The target is the EIIA type-2 domain of the fructose-specific EIIABC component from Mycoplasma pneumoniae, part of a bacterial sugar-uptake phosphotransferase system. The site is built mostly from helices and loops, with hydrophobic side chains set among polar and charged ones.

Target sequence: PLLSAELFFNWTAKDFKDKTSFLKQACRVLQDKNCIKEEQIALTALKEREAQITTGIMSKLALPHMQSATVLKPFVAVFKVNNVDWQSLDNQPVKLIFLIGVPKDQGNLHLEFISQFSKLMLQDEFANKVPNIRSFNGLINLIDSF

The binder is an antibody Fv, and it starts as: VH: QVQLQESGPGLVKPSETLSLTCTVSGFSSQSSLFHWVRQAPGKGLEWLGVITHNGRTFYNTPFTSRLTISVDTSKNQFSLKLSSVTAADTAVYYCARTMRFVIDHWGQGTLVTVSS VL: EIVLTQSPDFQSVTPKEKVTITCRASQSVFFSLHWYQQKPDQSPKLLIKHDSKLASGIPSRFSGSGSGTDFTLTINSLEAEDAATYYCQQLIFILFTFGQGTKLEIK

The two are predicted to dock like this:
């Protein structure tokens, strides 16, 4: 329910120097889409979360997330990228990023999404296929087949 | 089948460095993570830290100043060094492997006693 | 800074009884909670992975349930060989934390 085609971005033609440069551009776009009020507040919250421990999980995915007053409504934004260094646990760059934002007083929704999605990632077939999806419909069809 | 075996001295003097080696046999994927976990006599399990096959490490917060985990890929070994030990570091030390964020293999464990 | 609190710390049990062990996390776990069995003088053994999935070779009398912060391990007809210490273990990405353990002894 949090996934939407309006928040699926194919950024494979863009080059990002590092995680921070990606997050800056993502926050700017999310402000333009009215997902967040202030891009700098969102950027700070996401960077603080990443500094605790990387959200780069196995299989070339990252799950940056925040709970912040700057988030207007709960959202999941999906970014297909060309190998961004996320300091991932398996030392592989990421190809697909799920950026999750939740307003300050609605903490359960992002935990439910992360938990549900992480359980899918524990299945080898899903984990091998999901970094290579090409579209929102492709992502949804893959999720639904599991 | 992956097998893990700990080795090293069973006795270490206070203030010295505890040093252990874990030898990995059988095939192990490059996506495997290798851990050190310890268990003081009569106590529960305590996670110390983790290393990837290519040497990237993450340590449990209380141990960040004293713990070094390293890997020698030519020997399929990873090691633990814990400096400035005290009697509180007396424990059975286990090496362990995770795949997909679950520990699915444990070594037999080796007791290290810190005593004068 | 994640703490897993198990209950009870110790329980004396009778064969054939149903036994329930709980694990409460101080924060919601993101990935999964796992359970390990450790018999005296042995290494721990994976019992239940990903909240409720039995590890290979584990008898069906064991089951796991729960989500968020509250998790339960159930033994539906205890056998004498189940006398052991049971640990819950959680993962937030790479941060591994064990509960303090629950020891089951046979009456």
């Amino acid at each position: 329910p949090l996934l939407s085609a309006e928040l699926f971005f194919n950024w494979t033609a863009k080059d990002f120097k590092d995680k921070t440069s990606f997050l800056k551009q993502a926050c700017r776009v999310l402000q333009d889409k009215n997902c967040i009020k202030e891009e700098q507040i969102a950027l700070t919250a996401l960077k603080e979360r990443e500094a605790q421990i990387t959200t780069g999980i196995m299989s070339k995915l990252a799950l940056p997330h925040m709970q912040s007053a700057t988030v207007l409504k709960p959202f999941v934004a999906v970014f297909k990228v060309n190998n961004v260094d996320w300091q991932s646990l398996d030392n592989q760059p990421v190809k697909l990023i799920f950026l999750i934002g939740v307003p300050k007083d609605q903490g359960n929704l992002h935990l439910e999404f992360i938990s549900q999605f992480s359980k899918l990632m524990l299945q080898d077939e899903f984990a091998n296929k999901v970094p290579n999806i090409r579209s929102f419909n492709g992502l949804i069809n893959l999720i639904d087949s599991f | 089948q992956v097998q893990l075996q700990e080795s090293g001295p069973g006795l270490v003097k206070p203030s010295e460095t505890l040093s252990l080696t874990c030898t990995v046999s059988g095939f192990s994927s490059q996506s495997s993570l290798f851990h050190w976990v310890r268990q003081a006599p009569g106590k529960g399990l305590e996670w110390l830290g983790v290393i990837t096959h290519n040497g990237r490490t993450f340590y449990n917060t209380p141990f960040t100043s004293r713990l070094t985990i390293s890997v020698d890929t030519s020997k399929n070994q990873f090691s633990l060094k814990l400096s400035s030990v005290t009697a509180a570091d007396t424990a059975v030390y286990y090496c362990a492997r995770t795949m997909r964020f679950v520990i699915d293999h444990w070594g037999q464990g080796t007791l290290v006693t810190v005593s004068s | 800074e994640i703490v897993l609190t198990q209950s009870p710390d110790f329980q004396s049990v009778t064969p054939k009884e149903k036994v329930t062990i709980t694990c409460r996390a101080s924060q919601s776990v993101f990935f999964s909670l796992h359970w390990y069995q450790q018999k005296p003088d042995q290494s721990p053994k994976l019992l239940i992975k990903h909240d409720s999935k039995l590890a290979s070779g584990i008898p069906s009398r064991f089951s796991g349930s729960g989500s968020g912060t509250d998790f339960t391990l159930t033994i539906n007809s205890l056998e004498a060989e189940d006398a052991a210490t049971y640990y819950c273990q959680q993962l937030i990405f790479i941060l591994f934390t064990f509960g303090q353990g629950t020891k089951l002894e046979i009456k």

Binder residues are marked HC for heavy chain or LC for light chain, and numbered sequentially along each chain. Every structure and binding outcome here is a computational prediction, with nothing measured. Each step mutates the best design so far, called the reference. Initially that is the starting design, which has no reliable placement on the target.

## Step 1: HC 58 and 101

Bottom line on HC Phe58→Leu/Phe101→Leu: predicted binding is probably poorer. Aromatic rings in CDR-H2 and CDR-H3 give way to smaller aliphatic side chains. Neither design has a dependable pose to explain the difference, and both phenylalanines stay.

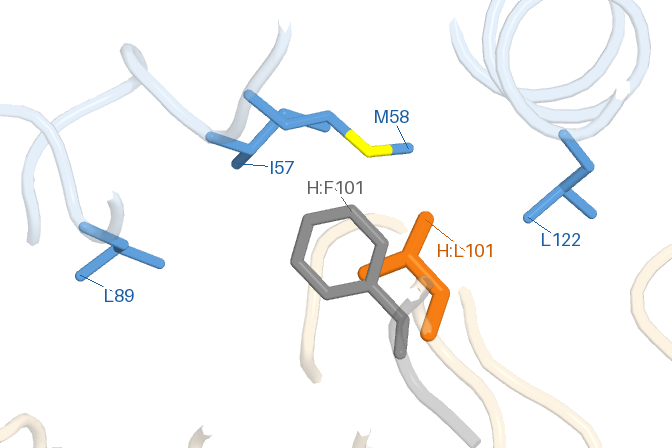
HC Phe101→Leu, with the old side chain gray, the new one orange, and target Ile57, Met58, Leu89 and Leu122 blue. The close-ups each come from a single predicted structure, whose polar contacts are dashed; the description keeps to bonds found in a majority of the models.

## Step 2: LC 30

LC Phe30→Asp has essentially no effect on predicted binding. Trading a CDR-L1 ring for a small acidic group leaves the placement uncertain, and the mutation is dropped.

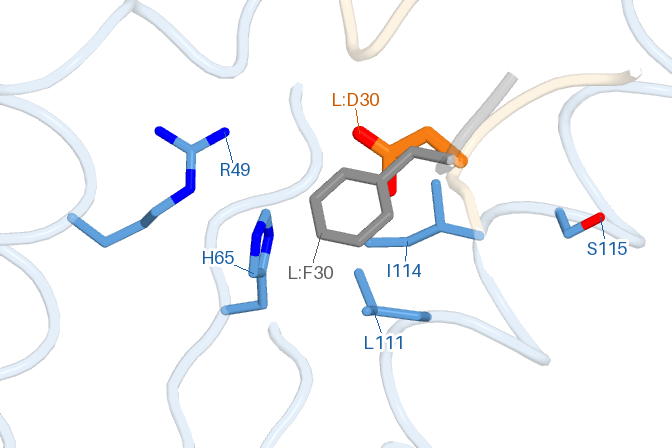
LC Phe30→Asp with target Leu111, Ile114 and Ser115.

## Step 3: HC 56

Following HC Arg56→Tyr, the binder is predicted to bind more weakly. CDR-H2 exchanges a flexible, positive side chain for an aromatic one, but there are no trustworthy contacts to explain the loss. Arginine stays.

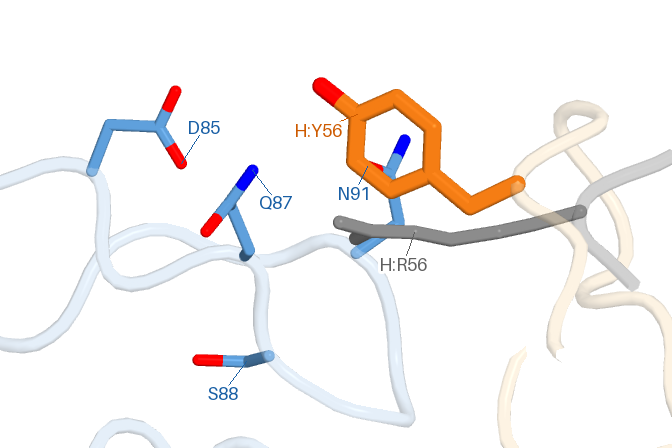
HC Arg56→Tyr with target Asp85, Gln87, Ser88 and Asn91.

## Step 4: HC 54

HC Asn54→Thr, when placed in the reference, shifts predicted binding unfavorably. Threonine keeps this CDR-H2 position polar while adding a branch beside the backbone. With the pose unresolved, the cause is unclear, and asparagine remains.

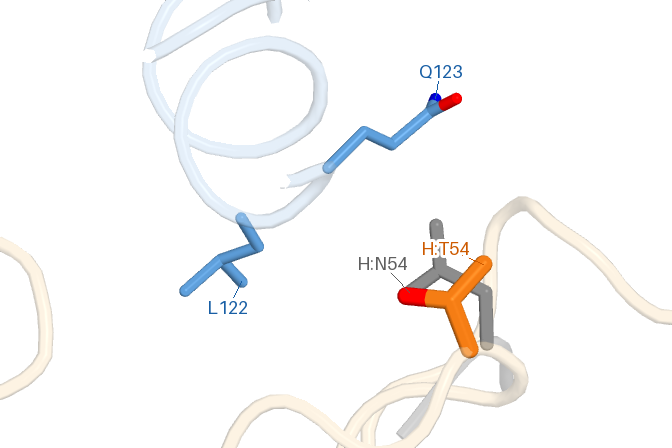
HC Asn54→Thr with target Leu122 and Gln123, the old binder overlaid on the new pose.

## Step 5: HC 56 and 100

Bottom line on HC Arg56→Thr/Arg100→Tyr: poorer predicted binding. CDR-H2 and CDR-H3 each lose a positive charge. The placement is still uncertain, and this step alone cannot separate the two effects. Neither mutation is kept.

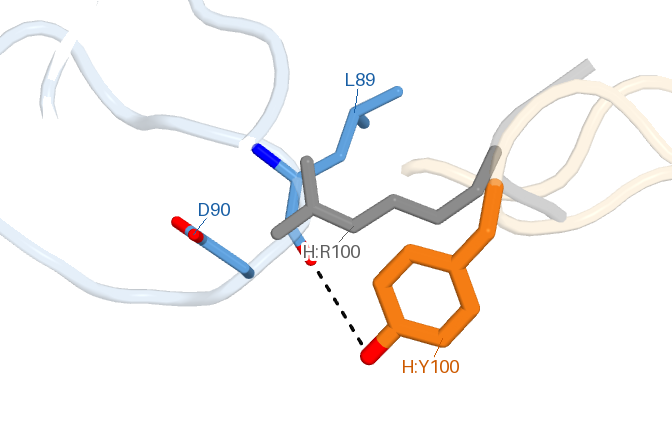
HC Arg100→Tyr with target Leu89 and Asp90, the old binder overlaid on the new pose.

## Step 6: HC 56 and 100

HC Arg56→Asn/Arg100→His weakens predicted binding. The same arginines become shorter polar residues, again without interpretable contacts, and the reference stands.

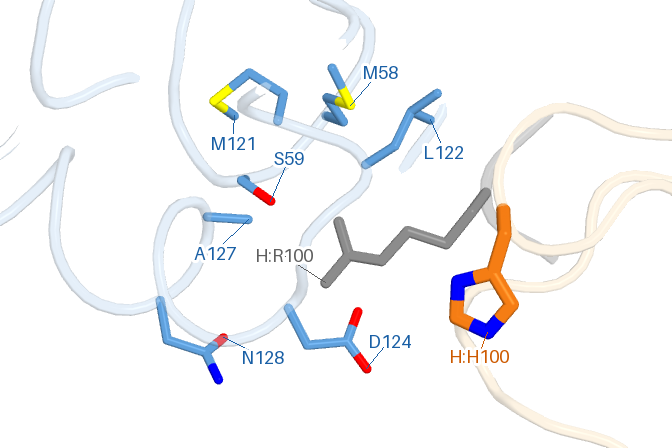
HC Arg100→His with target Met58, Leu122 and Asp124.

## Step 7: HC 100

Following HC Arg100→Tyr alone, the binder is expected to bind about as strongly as before. This suggests that the loss in step 5 comes from HC Arg56→Thr or from the combination, although no firm pose shows how. The tyrosine is not adopted.

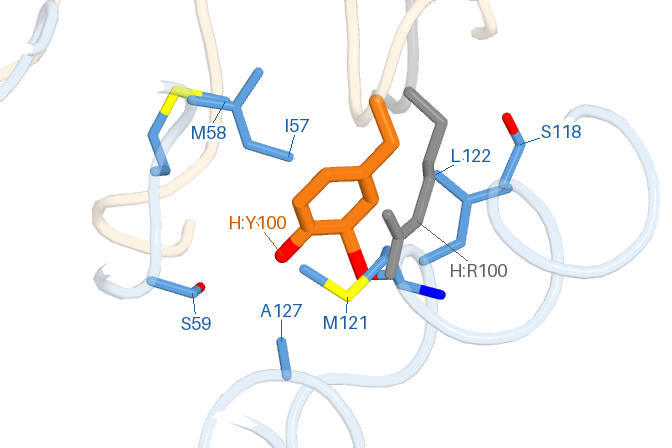
HC Arg100→Tyr with target Met58, Ser118 and Leu122, the old binder overlaid on the new pose.

## Step 8: LC 93

LC Phe93→His, when placed in the reference, leaves predicted binding about where it was. A smaller, more polar ring in CDR-L3 does not settle the binder's position, and the reference is unchanged.

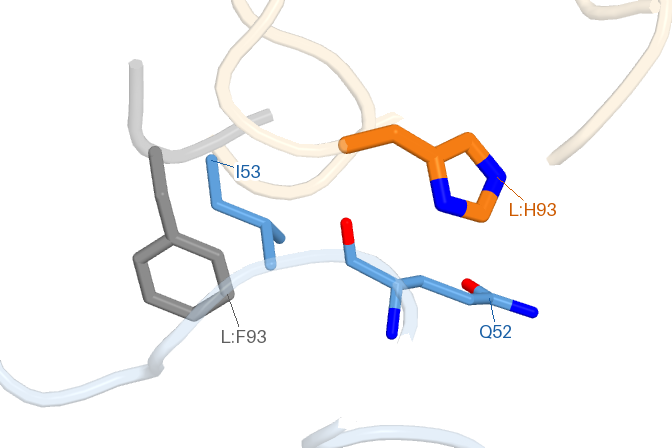
LC Phe93→His with target Gln52 and Ile53, the old binder overlaid on the new pose.

## Step 9: HC 31 and LC 93

Bottom line on HC Ser31→Val/LC Phe93→Thr: predicted binding is essentially unaffected. CDR-H1 gains a small hydrophobic group, while CDR-L3 swaps a ring for a short polar side chain. The pose stays unresolved, and neither carries forward.

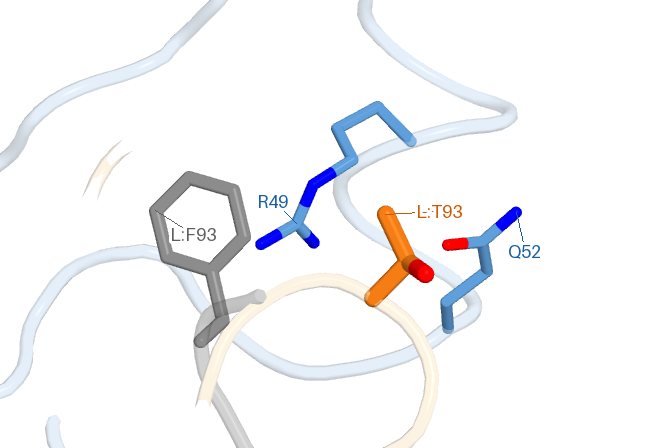
LC Phe93→Thr with target Arg49 and Gln52, the old binder overlaid on the new pose.

## Step 10: HC 52 and 56

HC Thr52→Ser/Arg56→Ser has no appreciable effect on predicted binding and is set aside. There are still no reliable contacts, but arginine at HC 56 appears replaceable, at least in this pairing.

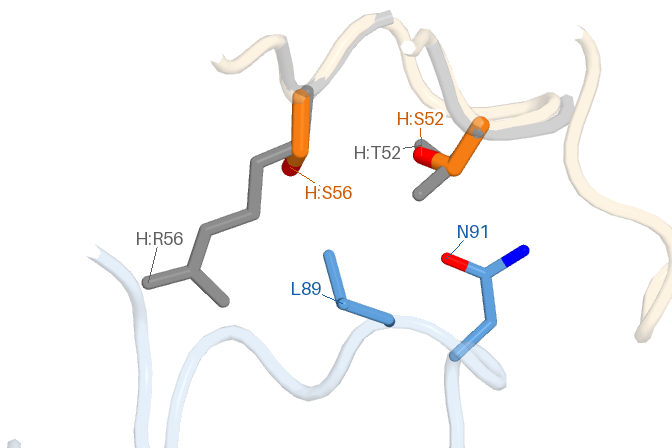
HC Thr52→Ser/Arg56→Ser with target Leu89 and Asn91, the old binder overlaid on the new pose.

## Step 11: LC 30 and 93

Following LC Phe30→Asn/Phe93→Leu, the binder is predicted to bind far more strongly, and this becomes the reference. An uncertain placement gives way to a defined interface. LC Leu93 rests against target Ile57 and Ile114, while LC Asn30 makes a backbone hydrogen bond to target Ser115.

Leucine plausibly suits the two isoleucines because it is hydrophobic and more pliable than phenylalanine, whereas the histidine and threonine tried earlier are more polar. A backbone bond says less about any need for asparagine. Neither mutation is tested alone, so the credit belongs to the pair.

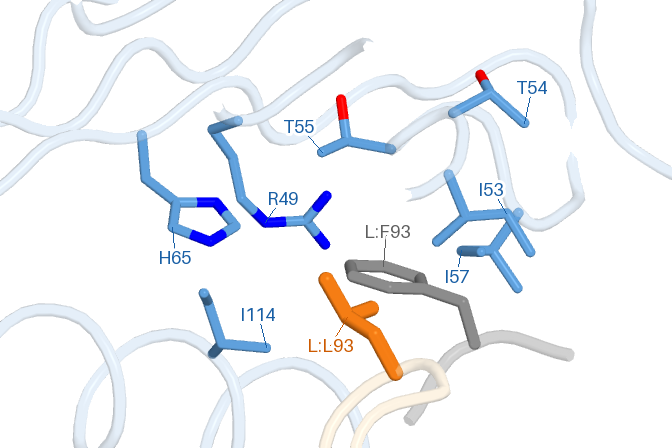
LC Phe93→Leu with target Ile53, Ile57, His65 and Ile114.

## Step 12: HC 53 and LC 92

HC His53→Tyr/LC Ile92→Leu, when placed in the new reference, leaves predicted binding about level. HC His53 has no consistent partner, and tyrosine only grazes target Asn91. At LC 92, leucine keeps isoleucine's contact with target Leu111 and also reaches Ile114 and Ser115.

Elsewhere, HC Asn54 gains packing against target Asn91, HC Arg56 meets target Thr54, and HC Phe58 moves from target Gln52 to Ile53. HC Phe101 and LC Phe31 both lose touch with target Ser118. The gains and losses may cancel, and neither mutation is kept.

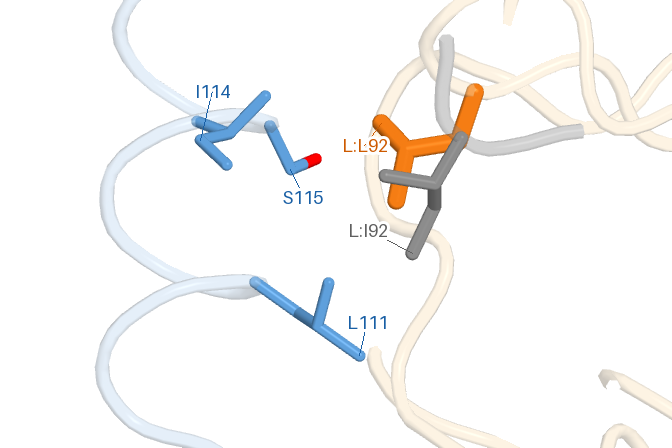
LC Ile92→Leu with target Leu111, Ile114 and Ser115.

## Step 13: HC 53

Bottom line on HC His53→Tyr alone: predicted binding is about the same. Neither ring holds a steady contact with the target. HC Ser31 gains packing against target Leu89, while HC Arg56 stops packing against target Gln87 and HC Arg100 loses its salt bridge to target Asp124. The reference keeps histidine.

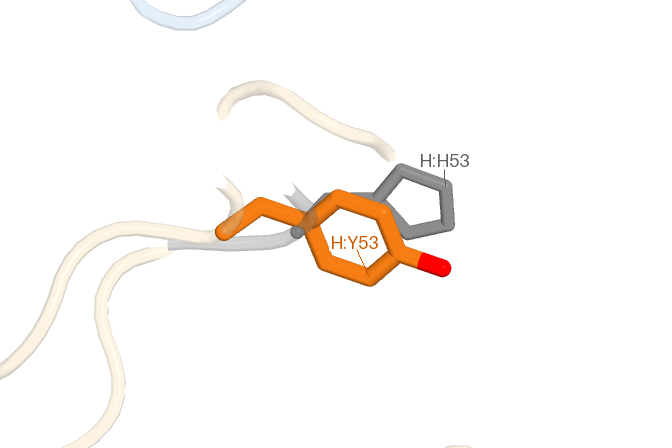
HC His53→Tyr, with no target residue close enough to draw.

## Step 14: LC 50 and 93

LC His50→Met/Leu93→Ile weakens predicted binding. In the reference, LC His50 in CDR-L2 lies against target Leu122, and LC Leu93 against target Ile57 and Ile114. The mutant can no longer be placed reliably.

Isoleucine branches closer to the backbone than leucine and may fit that patch less well, or methionine may be a poor substitute for the flat histidine ring. Either or both could be responsible, and both are discarded.

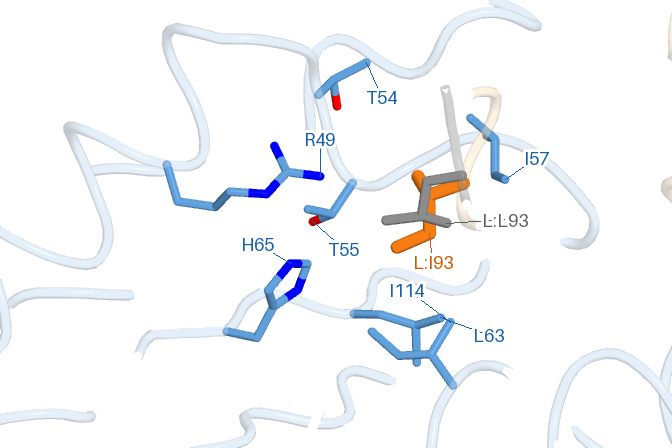
LC Leu93→Ile with target Ile57, Leu63, His65 and Ile114.

## Step 15: HC 54 and 56

Following HC Asn54→Ser/Arg56→Gln, the binder is predicted to bind more strongly, and both mutations join the reference. At HC 54, asparagine's hydrogen bond to target Asn91 disappears, and serine finds no lasting partner. At HC 56, arginine lies against target Gln87 and hydrogen-bonds to its backbone, whereas glutamine makes those same kinds of contact with target Thr54.

HC Phe58 also gains packing against target Ile53, and LC Leu95 against target Leu111. The shorter side chains may let the binder settle onto these hydrophobic residues, though their separate contributions are unknown.

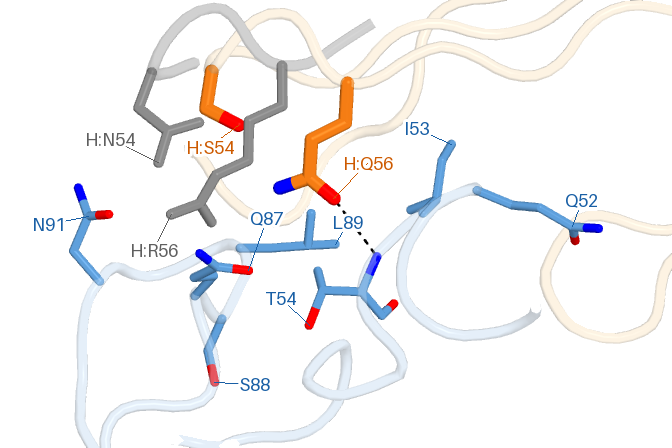
HC Asn54→Ser/Arg56→Gln with target Ile53, Thr54, Gln87 and Asn91.

## Step 16: HC 53

HC His53→Tyr, when placed in this reference, shifts predicted binding slightly for the better and is kept. Neither residue touches the target consistently, so contacts do not explain the gain. The same mutation is neutral in step 13, which suggests that its effect may depend on the changed CDR-H2 neighbors.

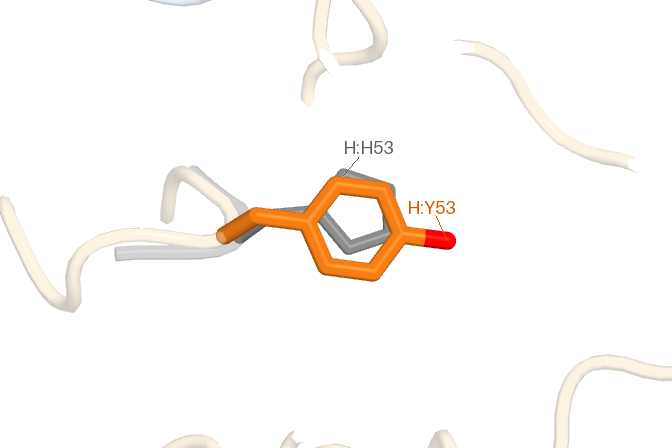
HC His53→Tyr, with no target residue near enough to show.

## What the target wants

The best design overall carries HC His53→Tyr/Asn54→Ser/Arg56→Gln and LC Phe30→Asn/Phe93→Leu. It is predicted to bind far better than the start, with moderate confidence in the modelled interface.

Its sequence is: VH: QVQLQESGPGLVKPSETLSLTCTVSGFSSQSSLFHWVRQAPGKGLEWLGVITYSGQTFYNTPFTSRLTISVDTSKNQFSLKLSSVTAADTAVYYCARTMRFVIDHWGQGTLVTVSS VL: EIVLTQSPDFQSVTPKEKVTITCRASQSVNFSLHWYQQKPDQSPKLLIKHDSKLASGIPSRFSGSGSGTDFTLTINSLEAEDAATYYCQQLILILFTFGQGTKLEIK

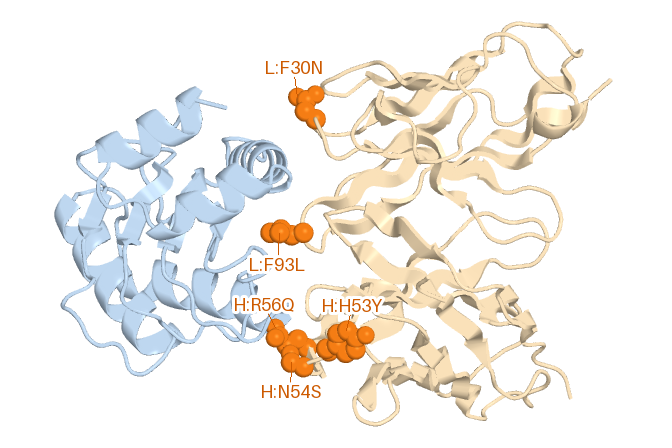
The whole final complex, with the target pale blue, the binder pale orange and side chains that differ from the start as orange spheres.

The predictions favor an aliphatic CDR-L3 against the target's hydrophobic surface. LC Leu93 covers target Ile57 and Ile114, LC Ile92 and Leu95 meet target Leu111, and LC Ile94 lies along target Arg49, Gln52 and Ile53. Nearby, the rings of HC Phe101, LC Phe31 and LC His50 gather around target Leu122. HC Phe58 rests on target Gln52 and Ile53, while HC Leu33 and Thr52 cover target Leu89.

Around that packing, the favored design uses polar side chains. HC Gln56 hydrogen-bonds to the backbone of target Thr54 and Gln87, and LC Gln27, Ser28 and Ser32 bond to target Asn108, Glu112 and Ser115, respectively. HC Arg100 forms a salt bridge with target Asp124, although one variant loses it at no net predicted cost.

The predictions support keeping LC Asn30 with Leu93, and HC Ser54 with Gln56, as pairs. They argue against combining LC Met50 with Ile93, and probably against shrinking both HC Phe58 and Phe101 to leucine. In the starting background, they also disfavor threonine at HC 54 and tyrosine at HC 56. Overall, they favor well-fitted aliphatic side chains at target Ile57, Leu111 and Ile114, rings around target Leu122, and neutral polar residues at HC 54 and 56.